# Design notebook: a minibinder against Prophage P1 protein 11

The target is Prophage P1 protein 11, a phage transcription regulator from *Lactiplantibacillus plantarum*.

Target sequence: MKTDGEFVSEHLMELITQQNLTINRVATLAGLNQSTVNAMFEGRSKRPTITTIRKVCGTLGISVHDFFDFPPYNEVEK

Starting binder, the first incumbent: DEEEEAIYLGYIDLIIDARSAIREAKEGKLSESEAEYKLNYIEKSLEEVDKASENYPSEDLDKRAEIVKSYLKRFKRLIEKMKR

Structure prediction before any mutation:
Amino acid sequence: MKTDGEFVSEHLMELITQQNLTINRVATLAGLNQSTVNAMFEGRSKRPTITTIRKVCGTLGISVHDFFDFPPYNEVEK
Amino acid sequence: DEEEEAIYLGYIDLIIDARSAIREAKEGKLSESEAEYKLNYIEKSLEEVDKASENYPSEDLDKRAEIVKSYLKRFKRLIEKMKR
Repeated sequence: MKTDGEFVSEHLMELITQQNLTINRVATLAGLNQSTVNAMFEGRSKRPTITTIRKVCGTLGISVHDFFDFPPYNEVEK
Repeated sequence: DEEEEAIYLGYIDLIIDARSAIREAKEGKLSESEAEYKLNYIEKSLEEVDKASENYPSEDLDKRAEIVKSYLKRFKRLIEKMKR
């Protein structure tokens, strides 16, 4: 079963790629340290940290509302 | 708005907490007491976020609150099965 950390990291990778950026470039611009980057994007974290999401969204120029507008965060559980 | 954003992310955090609790329960990794503790924690946290959200009425926040509640409903059902 995919963790919420995996759902979030995969979505971040998609958005980063769509803007023709790299993980390392976004991390640098967002002011993230290497341990945070490794935990989030290498799948070791079971959940995203709110602070990290805000920083990455700010770097990508999107709101957190736009970021979380994907399943499972945008639909009611059946 | 920085405060509204924090409230929004508070709901997201609760969705993740509830989903993690459901996952752990399904995997047999939670005792009944651990599950009851998590349920109570998430429910109390939801009350606090709902109270804060009263200053920022929005359909988007209402939707996130509904998503939290739907996962809590599922978690409660899993806990009831543990008591049998």

Nothing here was tested at the bench: the structures, the contacts and every effect on binding are a model's predictions.

## 1. E5R/R64K

This design was a poorer predicted binder than the incumbent, which stayed in place. Binder Glu5, on helix 1, had formed a salt bridge with target Arg54 and packed against target Arg54 and Val64. Arg5 still packed against Val64 but put a second positive charge close to Arg54. On helix 3, binder Arg64 had only grazed the target, while Lys64 hydrogen-bonded to the backbone of target Tyr73. Binder Leu9 also lost its packing on target Phe68. Swapping attraction for repulsion at Arg54 is the likely cost, though the two edits were not tested apart.

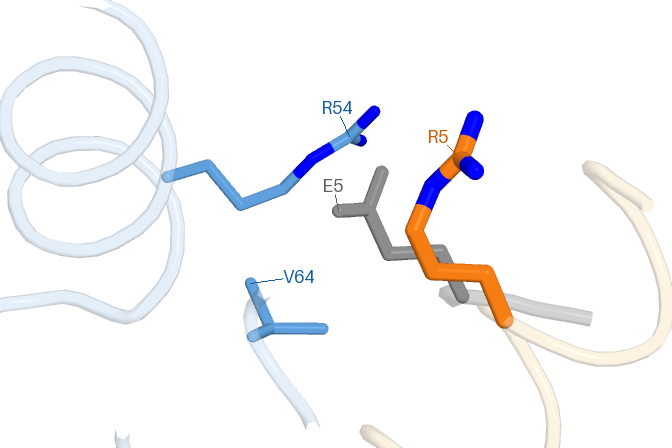
Close-up of E5R, with the old side chain in gray, the new one in orange and target residues Arg54 and Val64 in blue. The close-ups each come from a single predicted structure, whose polar contacts are dashed; the text follows the consensus of the predictions, so the two can differ.

## 2. R19V/Y71N

The calculation strongly disfavored this design, and the incumbent was kept. Binder Arg19, on helix 1, had paired with target Asp4 through a salt bridge and packed on Asp4 and Pro72. Binder Tyr71, on helix 3, had packed on target Glu77 near the target's C-terminus. With Val19 and Asn71 the model no longer placed the binder with confidence, so there are no new contacts to compare. Valine is short and uncharged and cannot pair with Asp4, which may explain much of the drop, but this design alone cannot separate the two edits.

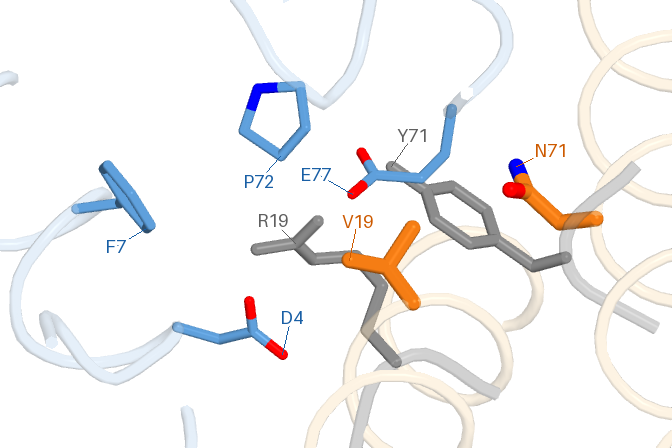
Close-up of R19V and Y71N, with target residues Asp4, Phe7, Pro72 and Glu77.

## 3. D13E

D13E came out ahead in the prediction and became the new incumbent. Position 13 lies on helix 1, facing the target loop that carries Arg47. Asp13 had made a salt bridge with target Arg47; Glu13 kept it and also packed on target Ile50. Not every change was a gain: binder Glu5 lost its packing on Arg54, Leu9 on Phe68 and Ile16 on Tyr73, while binder Lys29 came close to target Lys46, which has the same charge. A plausible reading is that the longer side chain preserved the charge pairing and added contact of its own.

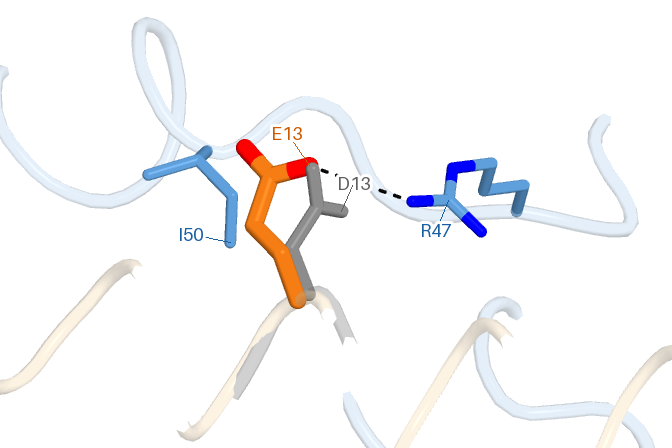
Close-up of D13E, with target residues Arg47 and Ile50.

## 4. Y71S

Y71S ranked about level with the incumbent, so it was not carried forward. Tyr71 of the binder had packed on target Glu77. The much smaller Ser71 made no lasting contact with the target, though binder Arg64 gained a hydrogen bond to the backbone of target Tyr73. The aromatic ring's contact with Glu77 was probably worth little to the prediction, or the new bond made up for it.

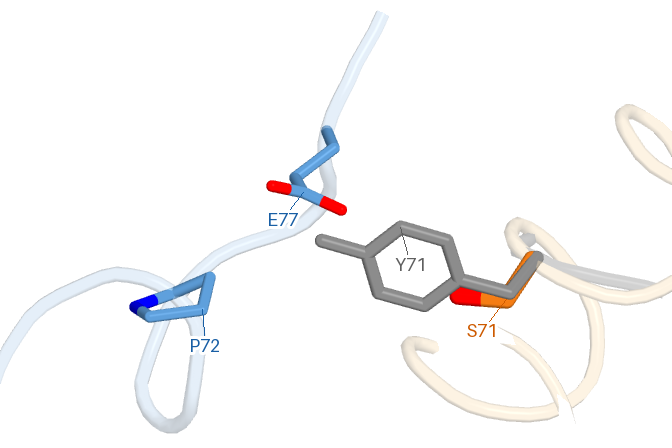
Close-up of Y71S, with target residues Pro72 and Glu77.

## 5. I16F/Y71F

This pair was superior by the score and replaced the incumbent. Binder Ile16, in the middle of the helix 1 contact surface, had packed on target Asp4, Arg47 and Pro48. Phe16 held all three and reached Phe68 and Tyr73 as well. On helix 3, Phe71 packed on target Glu77 just as Tyr71 had. Nearby, binder Arg19 gained packing on target Phe7 and a hydrogen bond to the backbone of Lys2, while binder Arg23 came near the like-charged Lys46. The larger aromatic side chain at 16 offers more nonpolar surface to this part of the target, a likely source of the gain, but the pair was only tried together.

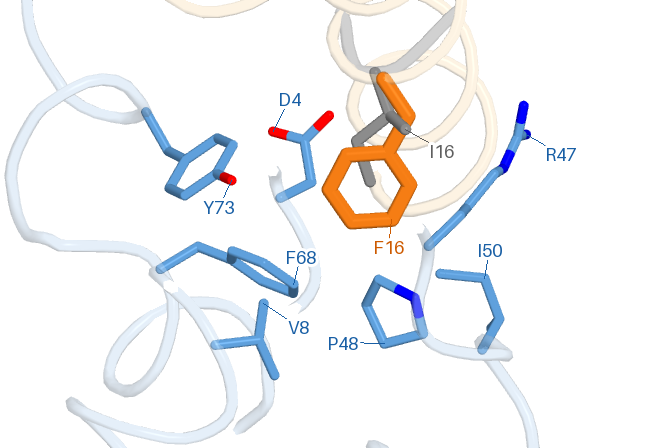
Close-up of I16F, with target residues Asp4, Val8, Arg47, Pro48, Ile50, Phe68 and Tyr73.

## 6. R23E/E66D

The score placed this design behind the incumbent, which was retained. Binder Arg23, toward the end of helix 1, had packed on target Met1 and Thr3, with its charge uncomfortably close to target Lys46. Glu23 removed that clash of charges but kept only the Met1 contact. Binder residue 66, on helix 3, merely brushed target Val76 as either Glu or Asp. Elsewhere, binder Arg19 and Ile22 lost their packing on Met1, and Ser70 lost its packing on Val76. Reduced contact around the target's N-terminus may account for the result; relieving the repulsion evidently did not make up for it.

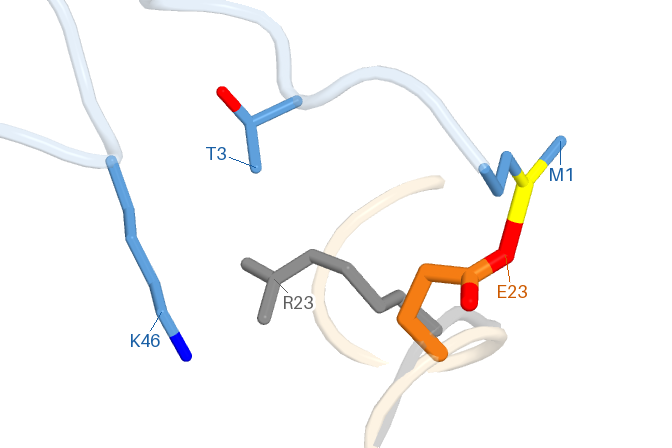
Close-up of R23E, with target residues Met1, Thr3 and Lys46.

## 7. S20E

S20E was neither favored nor disfavored to any real degree, and the incumbent stayed. Binder Ser20, on helix 1, had barely reached target Asp4. Glu20 formed a salt bridge with target Arg47, which looks like a clear addition on paper. However, Arg47 already had an acidic partner in binder Asp17, so another negative charge there was perhaps largely redundant.

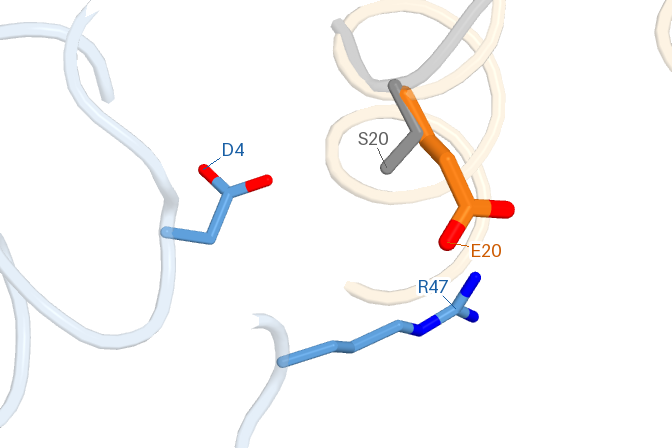
Close-up of S20E, with target residues Asp4 and Arg47.

## 8. Y8F/K63R

Y8F/K63R ranked better and was carried forward as the incumbent. Binder Tyr8, on helix 1, had packed on target Val64, His65 and Phe68, and Phe8 packed on the same three. On helix 3, binder Lys63 had packed on target Asn74 and hydrogen-bonded to its backbone; Arg63 only skimmed that residue. Binder Arg64 gained a hydrogen bond to the backbone of Phe68, whereas Ser70 and Arg74 lost contacts with Glu77. Losing a hydroxyl that had no recorded hydrogen bond to the target may suit the mostly nonpolar surroundings of position 8. That is only an inference, since K63R came along with it.

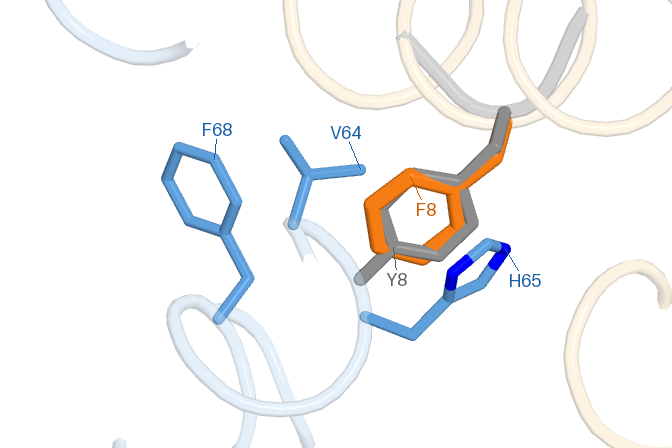
Close-up of Y8F, with target residues Val64, His65 and Phe68.

## 9. I67V

The prediction barely separated I67V from the incumbent, and the edit was not adopted. Binder Ile67, on helix 3, had packed on target Asn74, Glu75 and Val76 in the C-terminal tail. The smaller Val67 kept only the Glu75 contact. In exchange, binder Arg63 formed a salt bridge with target Asp69, Arg64 packed on Asn74 and Phe71 packed on Pro72. These gains by neighboring side chains may have offset the loss.

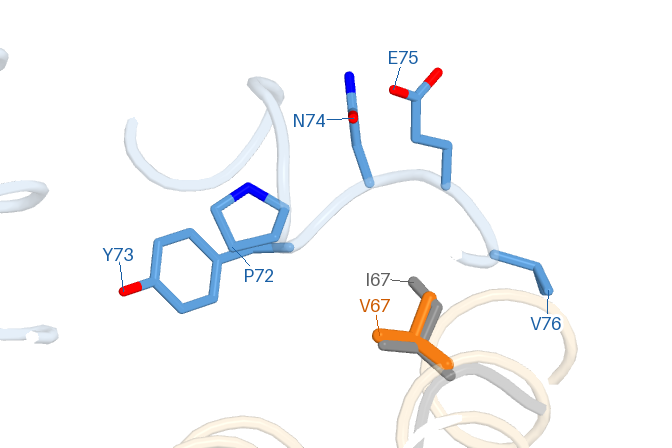
Close-up of I67V, with target residues Pro72, Tyr73, Asn74, Glu75 and Val76.

## 10. D60V/I67V

This design landed roughly where the incumbent did, so the incumbent stood. Binder position 60, on helix 3, just touched target His65 whether it was Asp or Val. Val67 again held Glu75 alone, in place of the three tail residues that Ile67 had covered. Binder Arg64 now packed on Tyr73 and Asn74, and Phe71 on Pro72, while Arg19 lost its packing on Asp4. With so little contact at 60, a change from charged to nonpolar would be expected to matter little there.

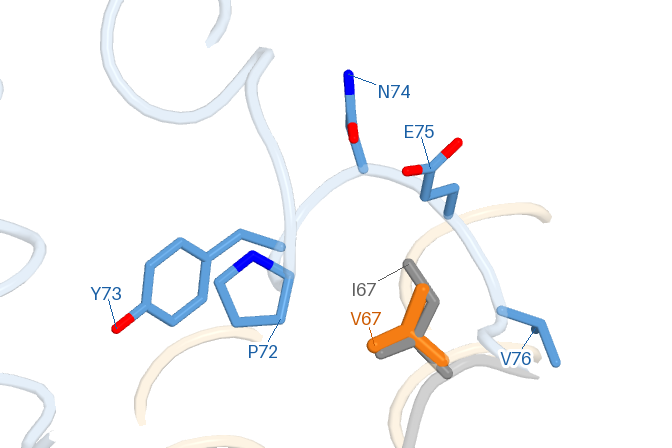
Close-up of I67V from the D60V/I67V design, with target residues Pro72, Tyr73, Asn74, Glu75 and Val76.

## 11. Y37E

Y37E made no appreciable difference to the ranking, and the incumbent was unchanged. Binder position 37 is on helix 2, away from the interface. Neither Tyr37 nor Glu37 held a lasting contact with the target, and no other contact changed. Even a switch from an aromatic residue to a charged one is likely to count for little where the target is out of reach.

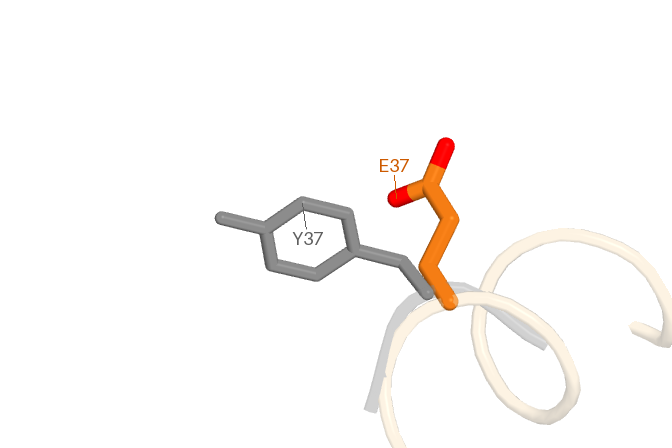
Close-up of Y37E, where no target residue is close enough to be drawn.

## 12. R19M

R19M was a far poorer predicted binder, and the incumbent held. Binder Arg19 had packed on target Met1, Asp4, Phe7 and Pro72, made a salt bridge with Asp4 and hydrogen-bonded to the backbone of Lys2. Met19 still packed on Asp4, Phe7 and Pro72 and added Tyr73, but the salt bridge and hydrogen bond were gone. Around it, Phe16 exchanged packing on Pro48 for packing on Val8, and Ser70 lost Val76. Because a long side chain with plenty of packing still fell so far, the positive charge and polar bonding of arginine are the probable missing pieces.

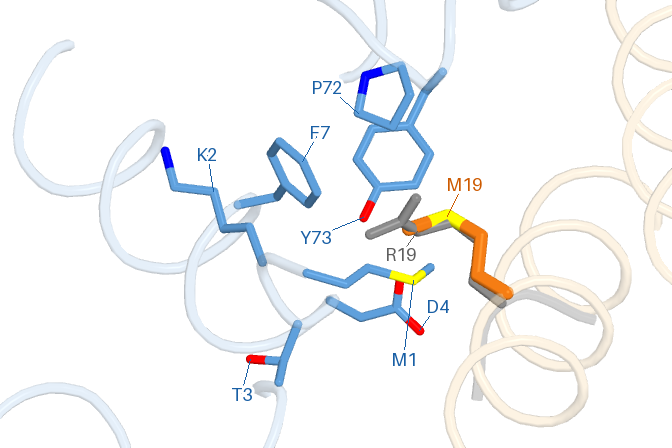
Close-up of R19M, with target residues Met1, Lys2, Thr3, Asp4, Phe7, Pro72 and Tyr73.

## 13. S70E

S70E finished close to even with the incumbent and was not taken up. Binder residue 70, on helix 3, packed on target Val76 both as Ser and as Glu. The changes lay in its surroundings: Arg19 gained a salt bridge with target Glu77 but lost its packing on Asp4, Phe71 packed on Val76, and Arg74 hydrogen-bonded to the backbone of Glu77. The contacts show more gains than losses and do not explain why the ranking failed to move.

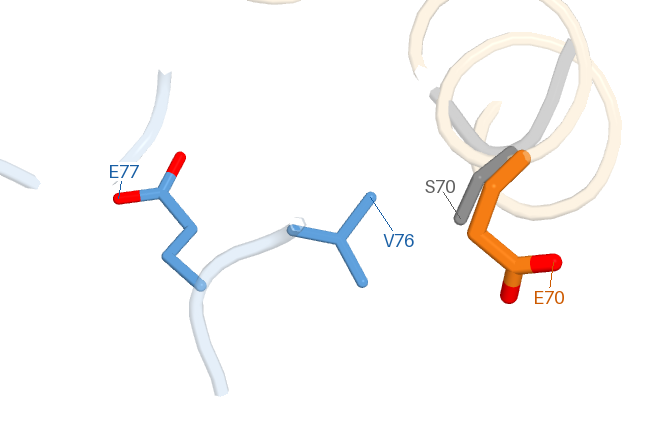
Close-up of S70E, with target residues Val76 and Glu77.

## 14. L9Q

By the score, L9Q was nearly indistinguishable from the incumbent, which remained. Binder Leu9, on helix 1, had packed on target Ile50, Arg54 and Val64. Gln9 kept the Ile50 packing and formed a hydrogen bond with Arg54. Binder Glu5 gained a hydrogen bond to His65 but lost its packing on Val64; Ile12 and Phe16 both packed on Ile50; and Arg64 lost its hydrogen bond to the backbone of Phe68. Polar contacts with Arg54 and His65 may have balanced the nonpolar contact given up.

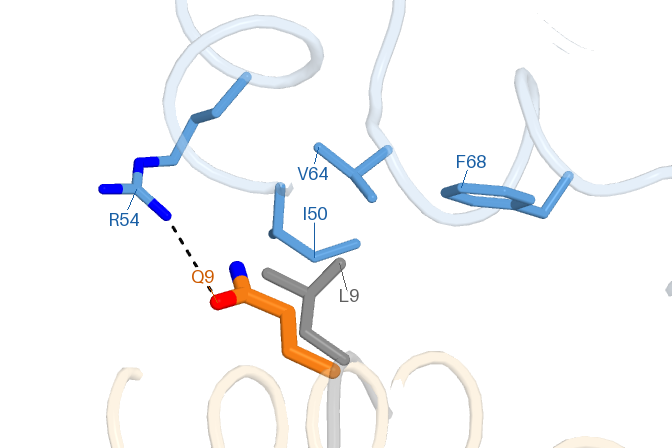
Close-up of L9Q, with target residues Ile50, Arg54, Val64 and Phe68.

## 15. G10A/R64Y

G10A/R64Y matched the incumbent closely in the prediction and was set aside. Binder position 10, on helix 1, had no steady contact with the target as Gly or as Ala. On helix 3, Arg64 had hydrogen-bonded to the backbones of target Phe68 and Tyr73; Tyr64 did the same and also packed on Tyr73. Phe16 added packing on Ile50, and Ser70 regained contact with Glu77. Since tyrosine can supply both hydrogen bonding and packing, it seems a reasonable stand-in for arginine here.

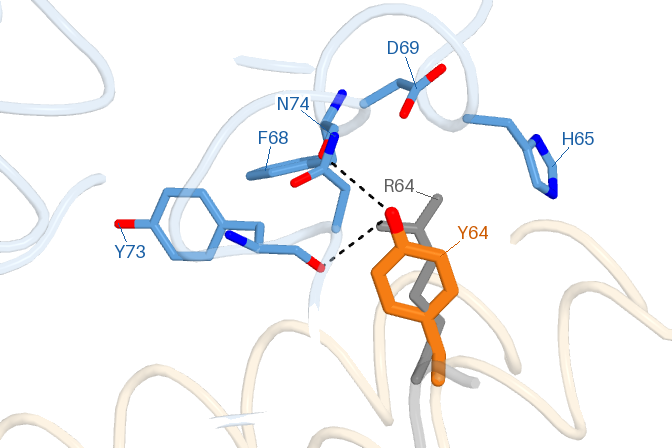
Close-up of R64Y, with target residues His65, Phe68, Asp69, Tyr73 and Asn74.

## 16. I12L/R19V

This design came out far behind, leaving the incumbent in place. Binder Ile12, on helix 1, had packed on target Phe68. Arg19 had its broad packing, its salt bridge with Asp4 and its hydrogen bond to the backbone of Lys2. The model could not settle on a trustworthy placement for the edited binder, so the new contacts cannot be read. Loss of the charge at 19 is the likelier cause, because leucine and isoleucine are similar in size and both nonpolar, but the share due to I12L is unknown.

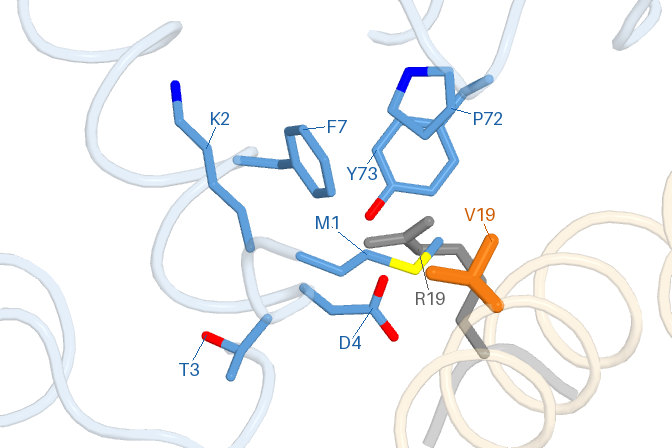
Close-up of R19V, with target residues Met1, Lys2, Thr3, Asp4, Phe7, Pro72 and Tyr73.

## 17. D60I/R64Y

D60I/R64Y ranked on a par with the incumbent, and nothing was carried forward. Ile60 packed on target His65, which Asp60 had scarcely reached. Tyr64 again hydrogen-bonded to the backbones of Phe68 and Tyr73 and packed on Tyr73, while Ser70 and Arg74 regained contacts with Glu77. Despite these additions the ranking stayed flat, and the contacts give no clear reason.

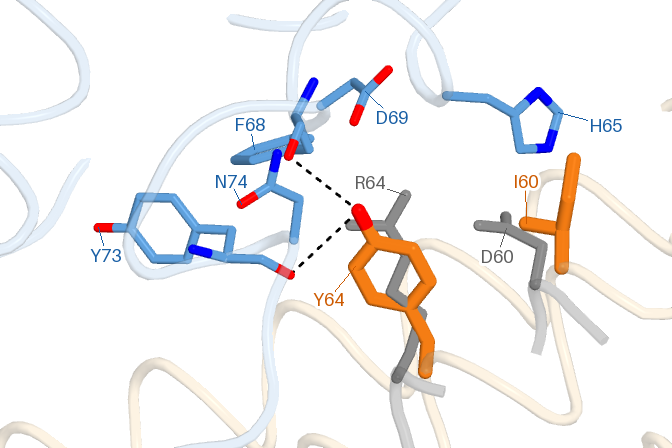
Close-up of R64Y and D60I, with target residues His65, Phe68, Asp69, Tyr73 and Asn74.

## 18. E5W/E13W

The calculation put this design far below the incumbent, which was kept. Both positions are on helix 1. Glu5 had packed on target Val64, and Trp5 packed on Arg54 as well. Glu13 had packed on Ile50, whereas Trp13 moved to Arg47 and Pro48, and Phe16 lost its packing on those same two residues. Binder Leu9 gained Ile53 and Phe68 but lost Arg54, and Glu2 formed a salt bridge with Arg54. Two negative charges were removed from a region containing target Arg47 and Arg54, and bulky tryptophan may also have displaced Phe16. Which edit did more harm is unresolved.

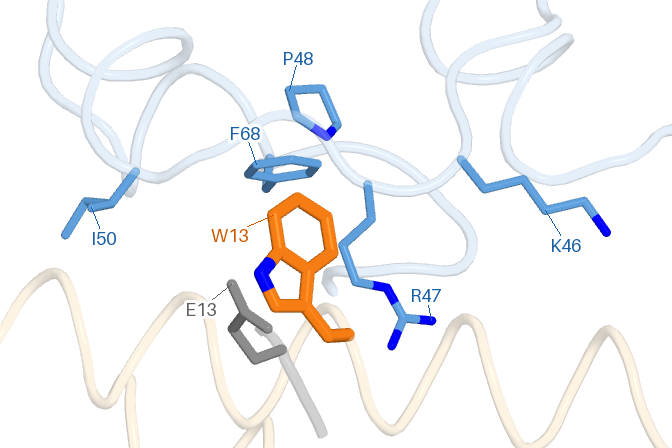
Close-up of E13W, with target residues Lys46, Arg47, Pro48, Ile50 and Phe68.

## 19. F16Y

F16Y ranked far worse, and the incumbent was retained. Binder Phe16 had packed on target Asp4, Arg47, Pro48, Ile53, Phe68 and Tyr73. Tyr16 kept Asp4, Arg47 and Tyr73 and picked up Val8 and Ile50, but lost Pro48, Ile53 and Phe68. Arg23 also lost Met1, and Ser70 lost Val76. The two side chains differ by a single hydroxyl, so the added polarity is the probable problem in a site lined largely by nonpolar residues.

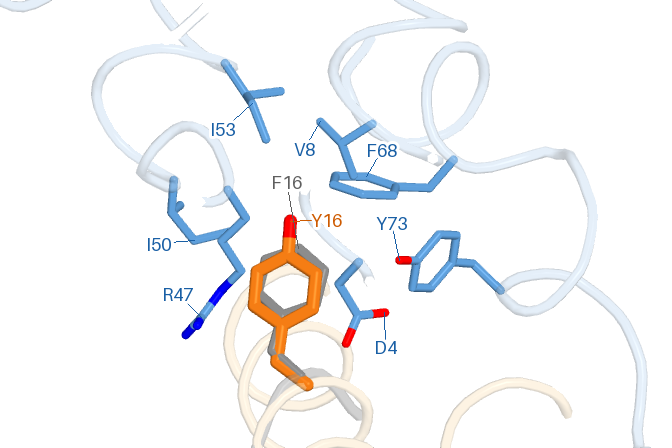
Close-up of F16Y, with target residues Asp4, Val8, Arg47, Ile50, Ile53, Phe68 and Tyr73.

## The best design

The overall best is the incumbent set by Y8F/K63R, which also carries D13E and I16F/Y71F. It ranked far better than the starting design, and its predicted interface is confident.

Final binder: DEEEEAIFLGYIELIFDARSAIREAKEGKLSESEAEYKLNYIEKSLEEVDKASENYPSEDLDRRAEIVKSFLKRFKRLIEKMKR

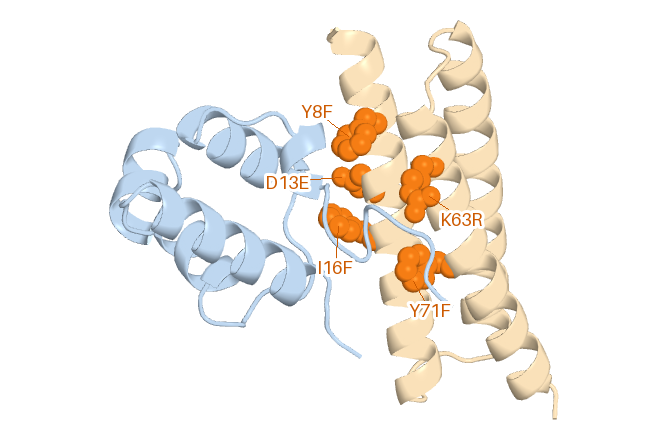
The whole final complex, with the target in pale blue, the binder in pale orange and the side chains that differ from the start shown as orange spheres.

## What this target wants from a binder

The predictions favor a binder whose first helix carries most of the interface, with the third helix adding contacts along the target's C-terminal tail.

Position 19 gives the firmest lesson: keep arginine. It pairs with target Asp4, bonds to the backbone of Lys2 and packs on the residues around them. Methionine alone ranked far worse, as did both designs containing valine, though those carried second edits.

Position 16 favors a large, purely nonpolar aromatic. Phenylalanine arrived in a winning pair, and adding just a hydroxyl to it was heavily disfavored. Position 8 also appears to suit phenylalanine, against Val64, His65 and Phe68, but that gain was shared with K63R.

Position 13 favors glutamate over aspartate, the one gain here that came from a single edit. Acidic side chains suit the neighborhood of target Arg47 and Arg54. Arginine at 5, and tryptophan at 5 and 13 together, fell behind, although each result came from a paired edit. More acid is not automatically better: a further glutamate at 20 added a salt bridge without improving the ranking.

Near the target's N-terminus, arginine at 23 is the safer choice, since the design with glutamate there ranked worse; E66D was also present.

Other positions are more forgiving. Position 9 accepted glutamine in place of leucine, 67 accepted valine, 70 accepted glutamate, and 71 accepted serine when each was changed alone. Tyrosine at 64 held level in two paired designs. Position 37, out of the target's reach, offers little to gain.

What to avoid, then, is removing the charge at 19, putting a polar group on the ring at 16, or placing positive charge beside Arg54. Counting contacts is also a poor guide: several edits gained contacts and ranked no better.